# Substitutions in a minibinder against a cupin domain protein

The target, a cupin domain protein from Burkholderiaceae: MRVLLAEQDTMVEESVDIIAHDGVTLALIIRASFSKEGVNFFTPNEYSQQLAHMTHPAGTKICAHVHNIMAREVTLTQEVLLIKKGRVRVDLYGSNLHYVTSRTLGPGDVILLSAGGHGFEILEDAAFIEVKQGPYMGDHDKVRFEPRS

The starting minibinder, 74 residues long: MADTRFRISTSKDSEGQVQATLELQRRKDPNDPKSEWINLASNYGGAGTEQEIRDRLYNQMKKTAERLEKGDFL

The site consists largely of strands. The binder's first strand makes a backbone pairing with target Leu4, and its third strand pairs with target Val39 and Phe41. Its second strand reaches target Ile18 and Lys36.

All structures and changes in binding described here are computed, and none is measured. Each variant carries one substitution in the binder and is compared with the reference, meaning the best design so far.

## Glu15Asp

Binder Glu15 lies in a loop and has no lasting contact with the target. Does shortening it to aspartate make the modelled binder stickier?

Prediction: No, it is about equally sticky, and the starting design remains the reference. Asp15 forms a salt bridge with target Arg103, while binder Ala47 leaves target Thr25. An exposed ion pair may add little because water already solvates both charges well.

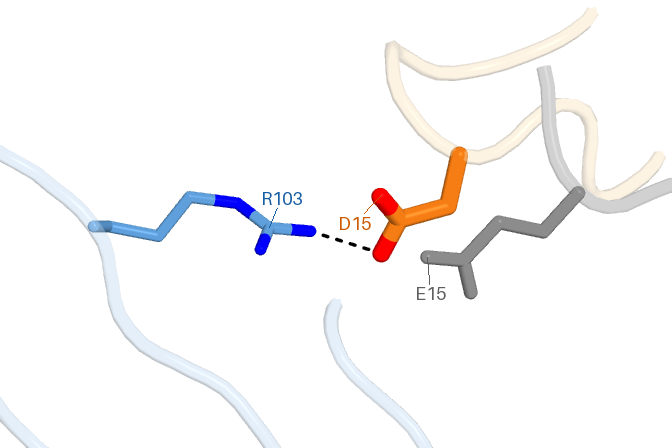
Glu15Asp beside target Arg103, with the old side chain in gray, the new one in orange and the target in blue. The close-ups each come from a single predicted structure, whose polar contacts are dashed; some don't hold up in repeat predictions, and the text doesn't count them.

## Thr21Val

Binder Thr21, in the second strand, only grazes target Lys36. What does valine, with a methyl in place of the hydroxyl, do to the computed affinity?

Prediction: It raises it, and this variant becomes the reference. Val21 lightly touches target Val12. Elsewhere, binder Arg7 packs against target Gln8, and binder Thr10 pairs with that residue's backbone. Valine is nonpolar and suits strands, so it may help by settling the sheet more than by direct contact.

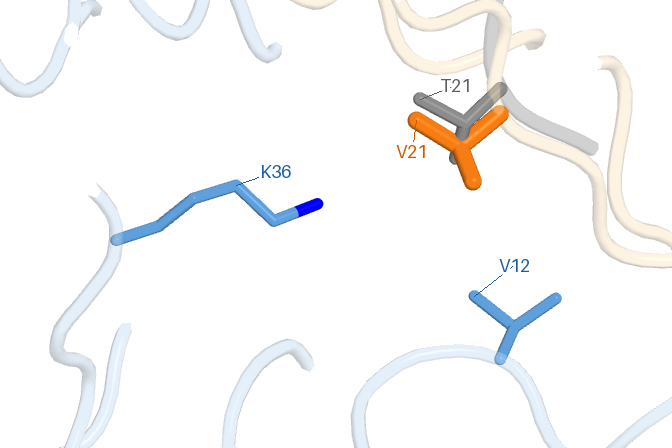
Thr21Val with target Val12 and Lys36.

## Arg7Lys

In the first strand, binder Arg7 lies against target Ala6 and Gln8 and hydrogen-bonds to the latter. Would a lysine variant be expected to outcompete the reference?

Prediction: Plausibly not; they look evenly matched, and arginine stays. Lys7 keeps the contacts with target Gln8 but not with target Ala6, and binder Thr4 gains a backbone bond to target Leu4. Another long hydrogen-bond donor seems to serve equally well.

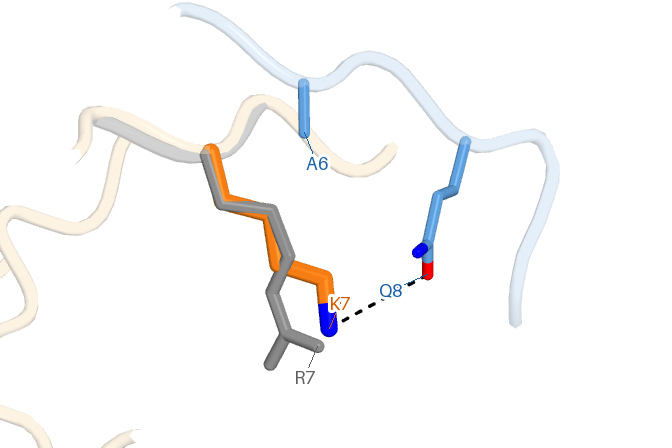
Arg7Lys with target Ala6 and Gln8.

## Phe6Ile

Binder Phe6, also in the first strand, rests on target Val3 while its backbone pairs with target Leu4 and Ala6. Going by modelled binding, is isoleucine here an order to regret?

Prediction: Not really; binding is essentially unchanged, and the reference stands. Ile6 keeps those contacts and adds target Leu5. Binder Ile8 trades target Leu5 for target Glu7, one of several gains and losses that may cancel.

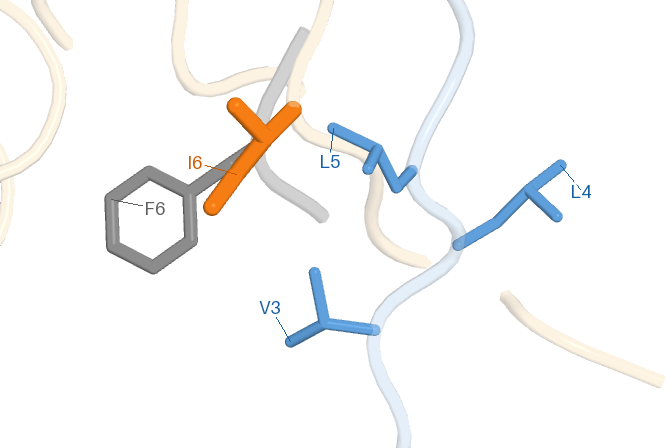
Phe6Ile with target Val3, Leu4 and Leu5.

## Tyr44Ile

Binder Tyr44, in the third strand, packs against target Val16 and Phe42 and pairs with the backbone of target Phe41. Would isoleucine be expected to raise or lower binding?

Prediction: Neither; binding likely stays level, and tyrosine is retained. Ile44 keeps the backbone bond and touches target Asn40 and Phe42. The binder shifts, bringing its Thr64 and Arg67 onto target Phe41 while losing packing on target Val3 and Leu4. The new seating may compensate for the missing ring.

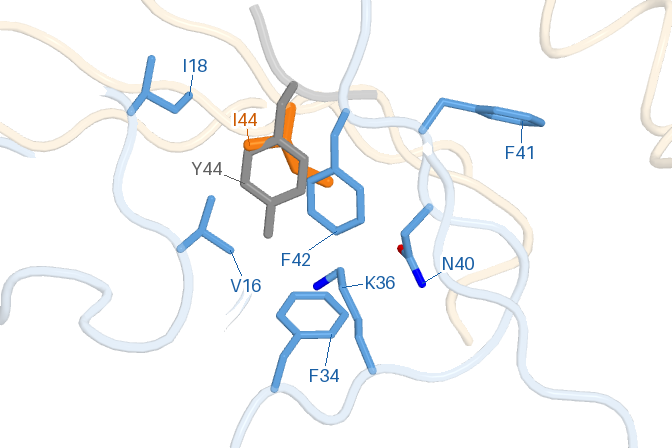
Tyr44Ile among target residues including Val16, Asn40, Phe41 and Phe42.

## Glu23Phe

Binder Glu23, in the second strand, forms a salt bridge with target Lys36. Does phenylalanine here make the modelled binder stickier?

Prediction: No, it is less sticky, so glutamate stays. The variant cannot be placed reliably on the target, which leaves its contacts unknown. A likely cost is that a bulky, neutral ring cannot replace the carboxylate as the lysine's charged partner.

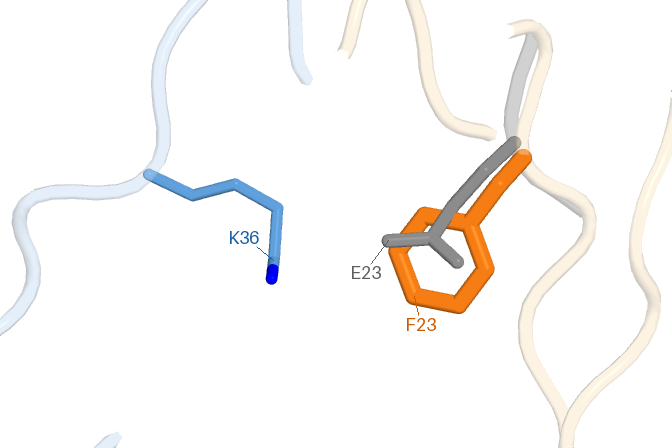
Glu23Phe with target Lys36.

## Ser42His

In the third strand, binder Ser42 pairs with the backbone of target Val39 and Phe41, and both touches and hydrogen-bonds to target Asn40. What does histidine do to the computed affinity?

Prediction: It lowers it sharply, and serine is kept. No trustworthy bound structure emerges. Serine probably fits a tight space beside the paired strands, where an imidazole ring could push the backbones apart.

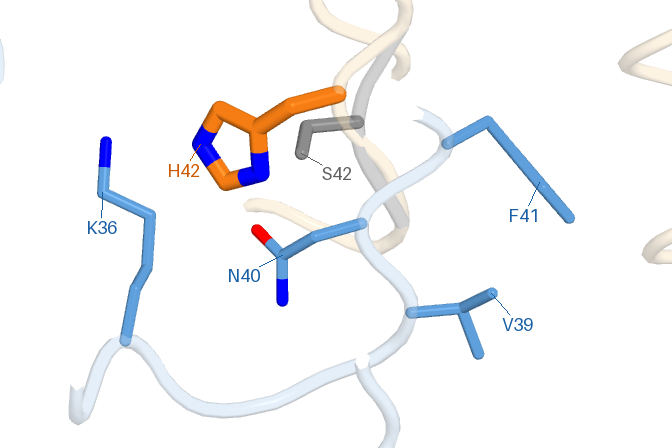
Ser42His with target Lys36, Val39, Asn40 and Phe41.

## Ala20Gly

Binder Ala20, in the second strand, makes only glancing contact with target Val12. Would a glycine variant be expected to outcompete the reference?

Prediction: Plausibly not; the two look level, and alanine remains. Gly20 still brushes target Val12. A backbone bond appears between binder Thr4 and target Leu4, while that between binder Thr10 and target Gln8 disappears. The alanine methyl seems to contribute little.

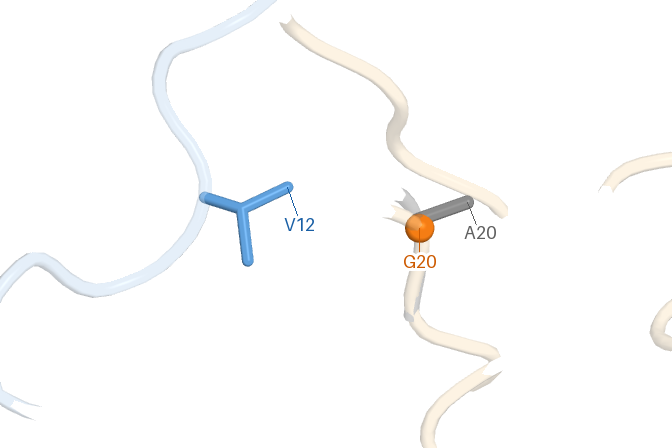
Ala20Gly with target Val12.

## Ile38Tyr

Binder Ile38, in the third strand, just reaches target Glu37. As far as predicted binding goes, would ordering the tyrosine variant bring regret?

Prediction: Not really; binding is about the same, so isoleucine stays. Tyr38 lies more fully against target Glu37, but binder Tyr58 loses a hydrogen bond to target Glu7. Laying a ring against a charged loop residue probably offers little hydrophobic reward.

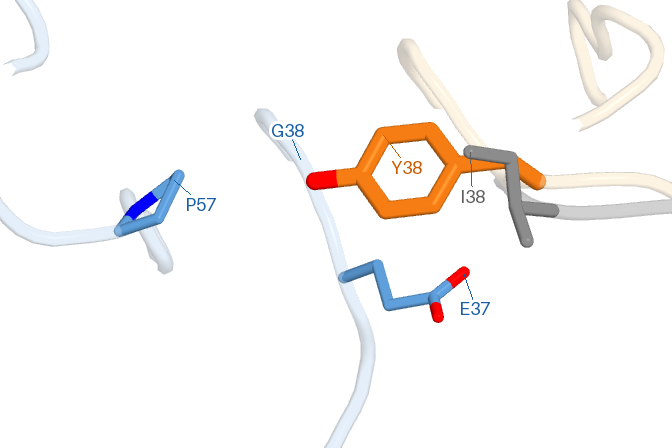
Ile38Tyr with target Glu37, Gly38 and Pro57.

## Ala20Asn

The second strand's Ala20, which skims target Val12, now becomes the larger, polar asparagine. Would this be expected to raise or lower binding relative to the reference?

Prediction: Lower it, most likely by a lot, and alanine is retained. There is no dependable model of this complex. Since glycine is tolerated, the position may have room only for a small residue, or be unable to satisfy an amide's hydrogen bonds. Either could disturb the binder's own fold.

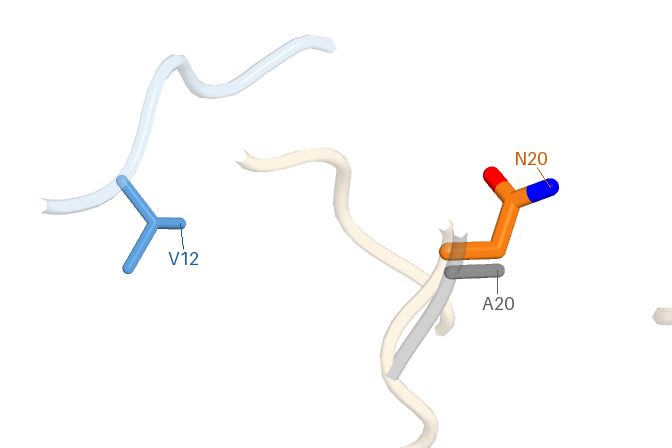
Ala20Asn with target Val12.

## Phe6Tyr

Binder Phe6 contacts target Val3 and pairs the first strand with target Leu4 and Ala6. Does adding a hydroxyl to its ring make the modelled binder stickier?

Prediction: Yes, much stickier, and Tyr6 joins Val21 in the reference. Its own contacts are unchanged, so they do not explain the gain. Binder Ser9 now hydrogen-bonds to target Thr10, and binder Gln19 to the backbone of target Val16. Binder Ile8 moves from target Leu5 to target Glu7, and binder Ile8 and Thr10 lose their pairing with target Gln8. The hydroxyl may favor a different seating of the strand.

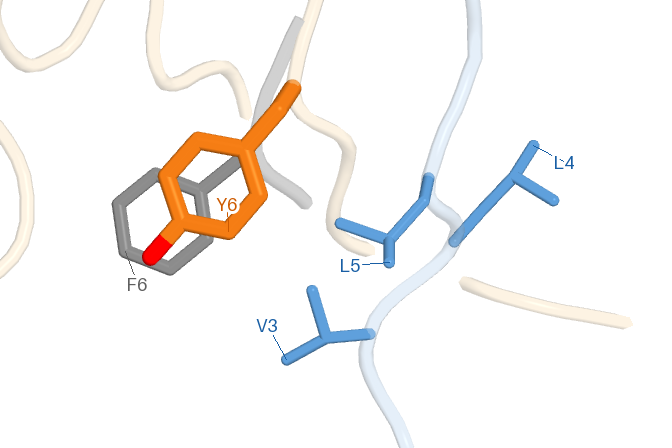
Phe6Tyr with target Val3, Leu4 and Leu5.

## Arg5Met

Binder Arg5, in the first strand, leans on target Leu4. What does uncharged methionine do to the computed affinity?

Prediction: Nothing meaningful; affinity holds steady, and arginine stays. Met5 touches target Leu4 and Ala6, and backbone pairing extends to target Arg2. However, binder Ser11 loses its hydrogen bond to target Val12, and binder Gln60 leaves target Asn45. Packing here seems to need only a nonpolar stretch, which both side chains supply.

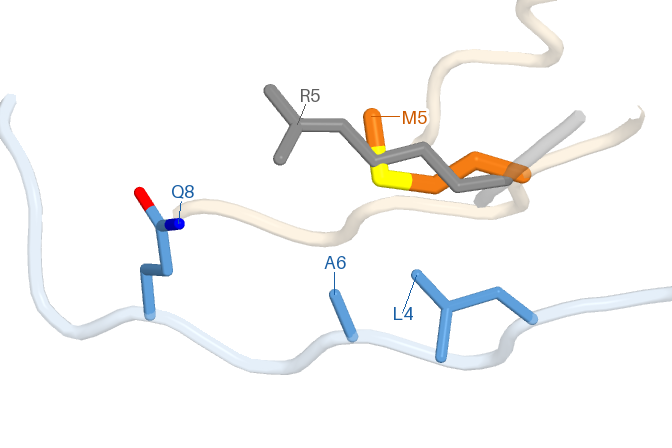
Arg5Met with target Leu4, Ala6 and Gln8.

## Ser11Ile

Binder Ser11, in the first strand, touches target Val12 and hydrogen-bonds to its backbone. Would an isoleucine variant be expected to outcompete the reference?

Prediction: No, plausibly it would lose by a wide margin, so serine remains. Ile11 packs against target Val16 and Ile18, and binder Asp13 and Ser14 also meet target Ile18. But binder Ile8 loses its packing on target Glu7, and binder Ser9 and Thr10 lose hydrogen bonds to target Thr10. The larger hydrophobic group appears to find new partners at the expense of strand pairing.

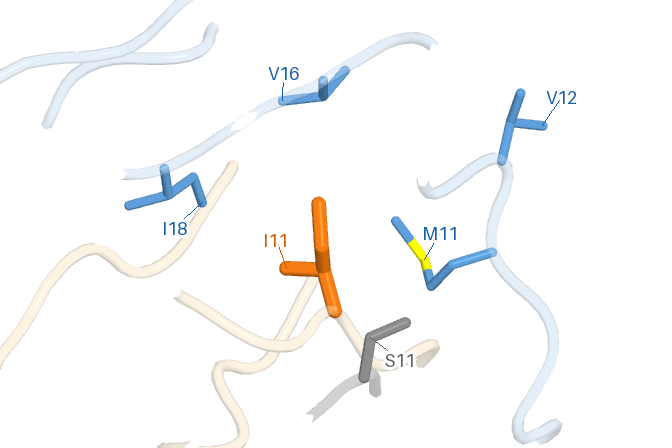
Ser11Ile with target Met11, Val12, Val16 and Ile18.

## Tyr44Glu

In the current reference, binder Tyr44 nestles among target Val12, Glu13, Val16, Phe34 and Phe42. It also hydrogen-bonds to target Glu13 and Lys36 and pairs with the backbone of target Phe41. Judged by modelled binding, is glutamate an order to regret?

Prediction: Probably; binding gets far worse, and tyrosine is kept. Glu44 retains only the backbone bond and the packing on target Val16, and the binder's first strand loses contacts with target Glu7 and Thr10. Given the earlier tolerance of isoleucine, the likely problem is a charge in a largely nonpolar pocket.

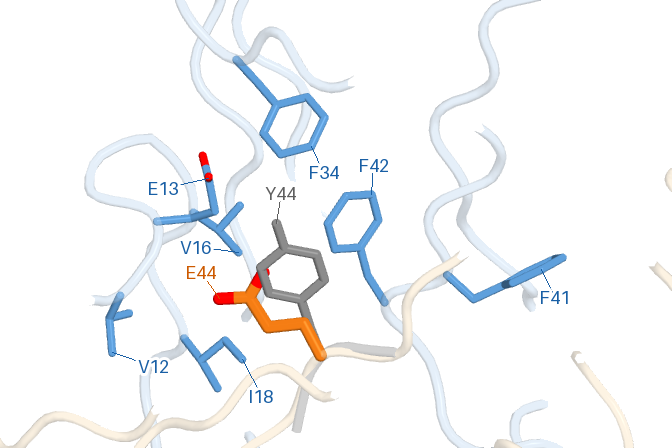
Tyr44Glu among target residues including Val12, Glu13, Val16, Phe34 and Phe42.

## Arg7His

Binder Arg7 now simply rests against target Gln8 along the first strand. Would histidine be expected to raise or lower binding?

Prediction: Neither; it would likely leave binding unchanged, and the reference stands. His7 packs against target Gln8 and hydrogen-bonds to it, while binder Ser42 loses its packing on target Asn40. Together with the lysine variant, this suggests that several polar side chains can partner the glutamine.

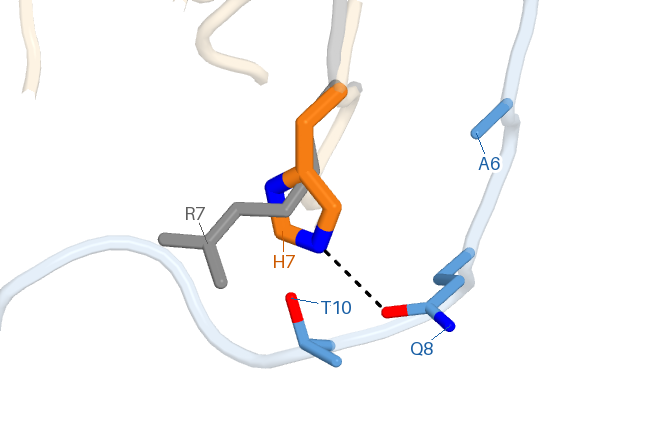
Arg7His with target Ala6, Gln8 and Thr10.

## Lys63His

Lys63, on the binder's helix, has only marginal contact with target Asn45. Does histidine here make the modelled binder stickier?

Prediction: No, it is about as sticky as before, and lysine stays. His63 meets target Asn45 just as faintly, and binder Gln60 loses its packing there. The position probably lies too near the rim for this exchange to matter.

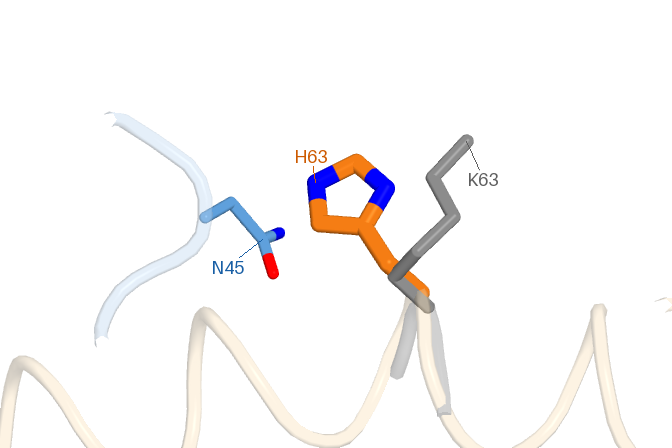
Lys63His with target Asn45.

## Asp13Asn

Binder Asp13, at the end of the first strand, has no persistent partner on the target. What does its neutral counterpart, asparagine, do to the computed affinity?

Prediction: It raises it, and this variant becomes the reference. Asn13 hydrogen-bonds to the backbone of target Ile18. In the adjoining loop, binder Ser14 bonds to target Arg103, while binder Glu15 packs against that arginine and bonds to target Thr101. Binder Ser11 and Gln19 give up contacts with target Val12. Unlike a carboxylate, an amide can donate a hydrogen bond, which may anchor the strand's end and bring the loop within reach.

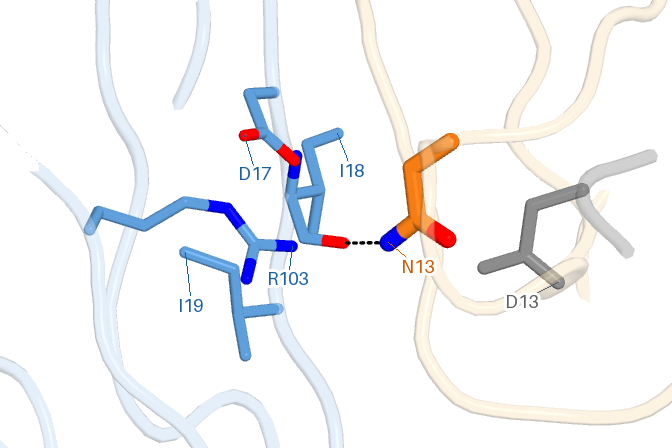
Asp13Asn, with the old binder laid onto the new pose, beside target Asp17, Ile18, Ile19 and Arg103.

## Phe6Tyr, Asp13Asn and Thr21Val together

The best design carries these three substitutions. It is predicted to bind far better than the starting design, and its interface is modelled with confidence.

Its sequence: MADTRYRISTSKNSEGQVQAVLELQRRKDPNDPKSEWINLASNYGGAGTEQEIRDRLYNQMKKTAERLEKGDFL

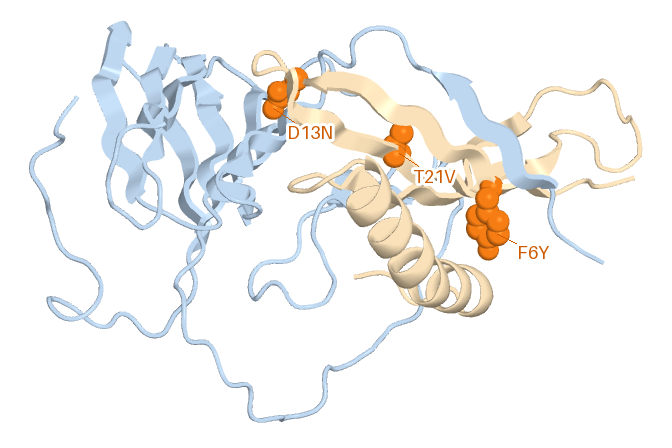
The final complex, with the target in pale blue, the binder in pale orange and the side chains from Phe6Tyr, Asp13Asn and Thr21Val as orange spheres.

## What this target wants from a binder

The predictions favor backbone pairing along two stretches. Binder positions 6, 8 and 10 follow the target from Leu4 to Thr10, and binder positions 40, 42 and 44 pair with target Val39 and Phe41.

On that framework, they favor tyrosine at binder position 6, nonpolar valine at 21 and a neutral amide at 13, which reaches the backbone of target Ile18. They also favor keeping an acid at 23 opposite target Lys36, a small polar residue at 42 beside target Asn40, and a sizeable hydrophobic or aromatic group at 44 against target Phe42. Binder positions 5, 7, 15, 38 and 63 accept the alternatives tried, without predicted gain.

The predictions argue against a negative charge at binder position 44, a nonpolar ring at 23, and added bulk at 11, 20 or 42. New contacts alone do not ensure better predicted binding, so each must be weighed against what the rest of the paired strands give up.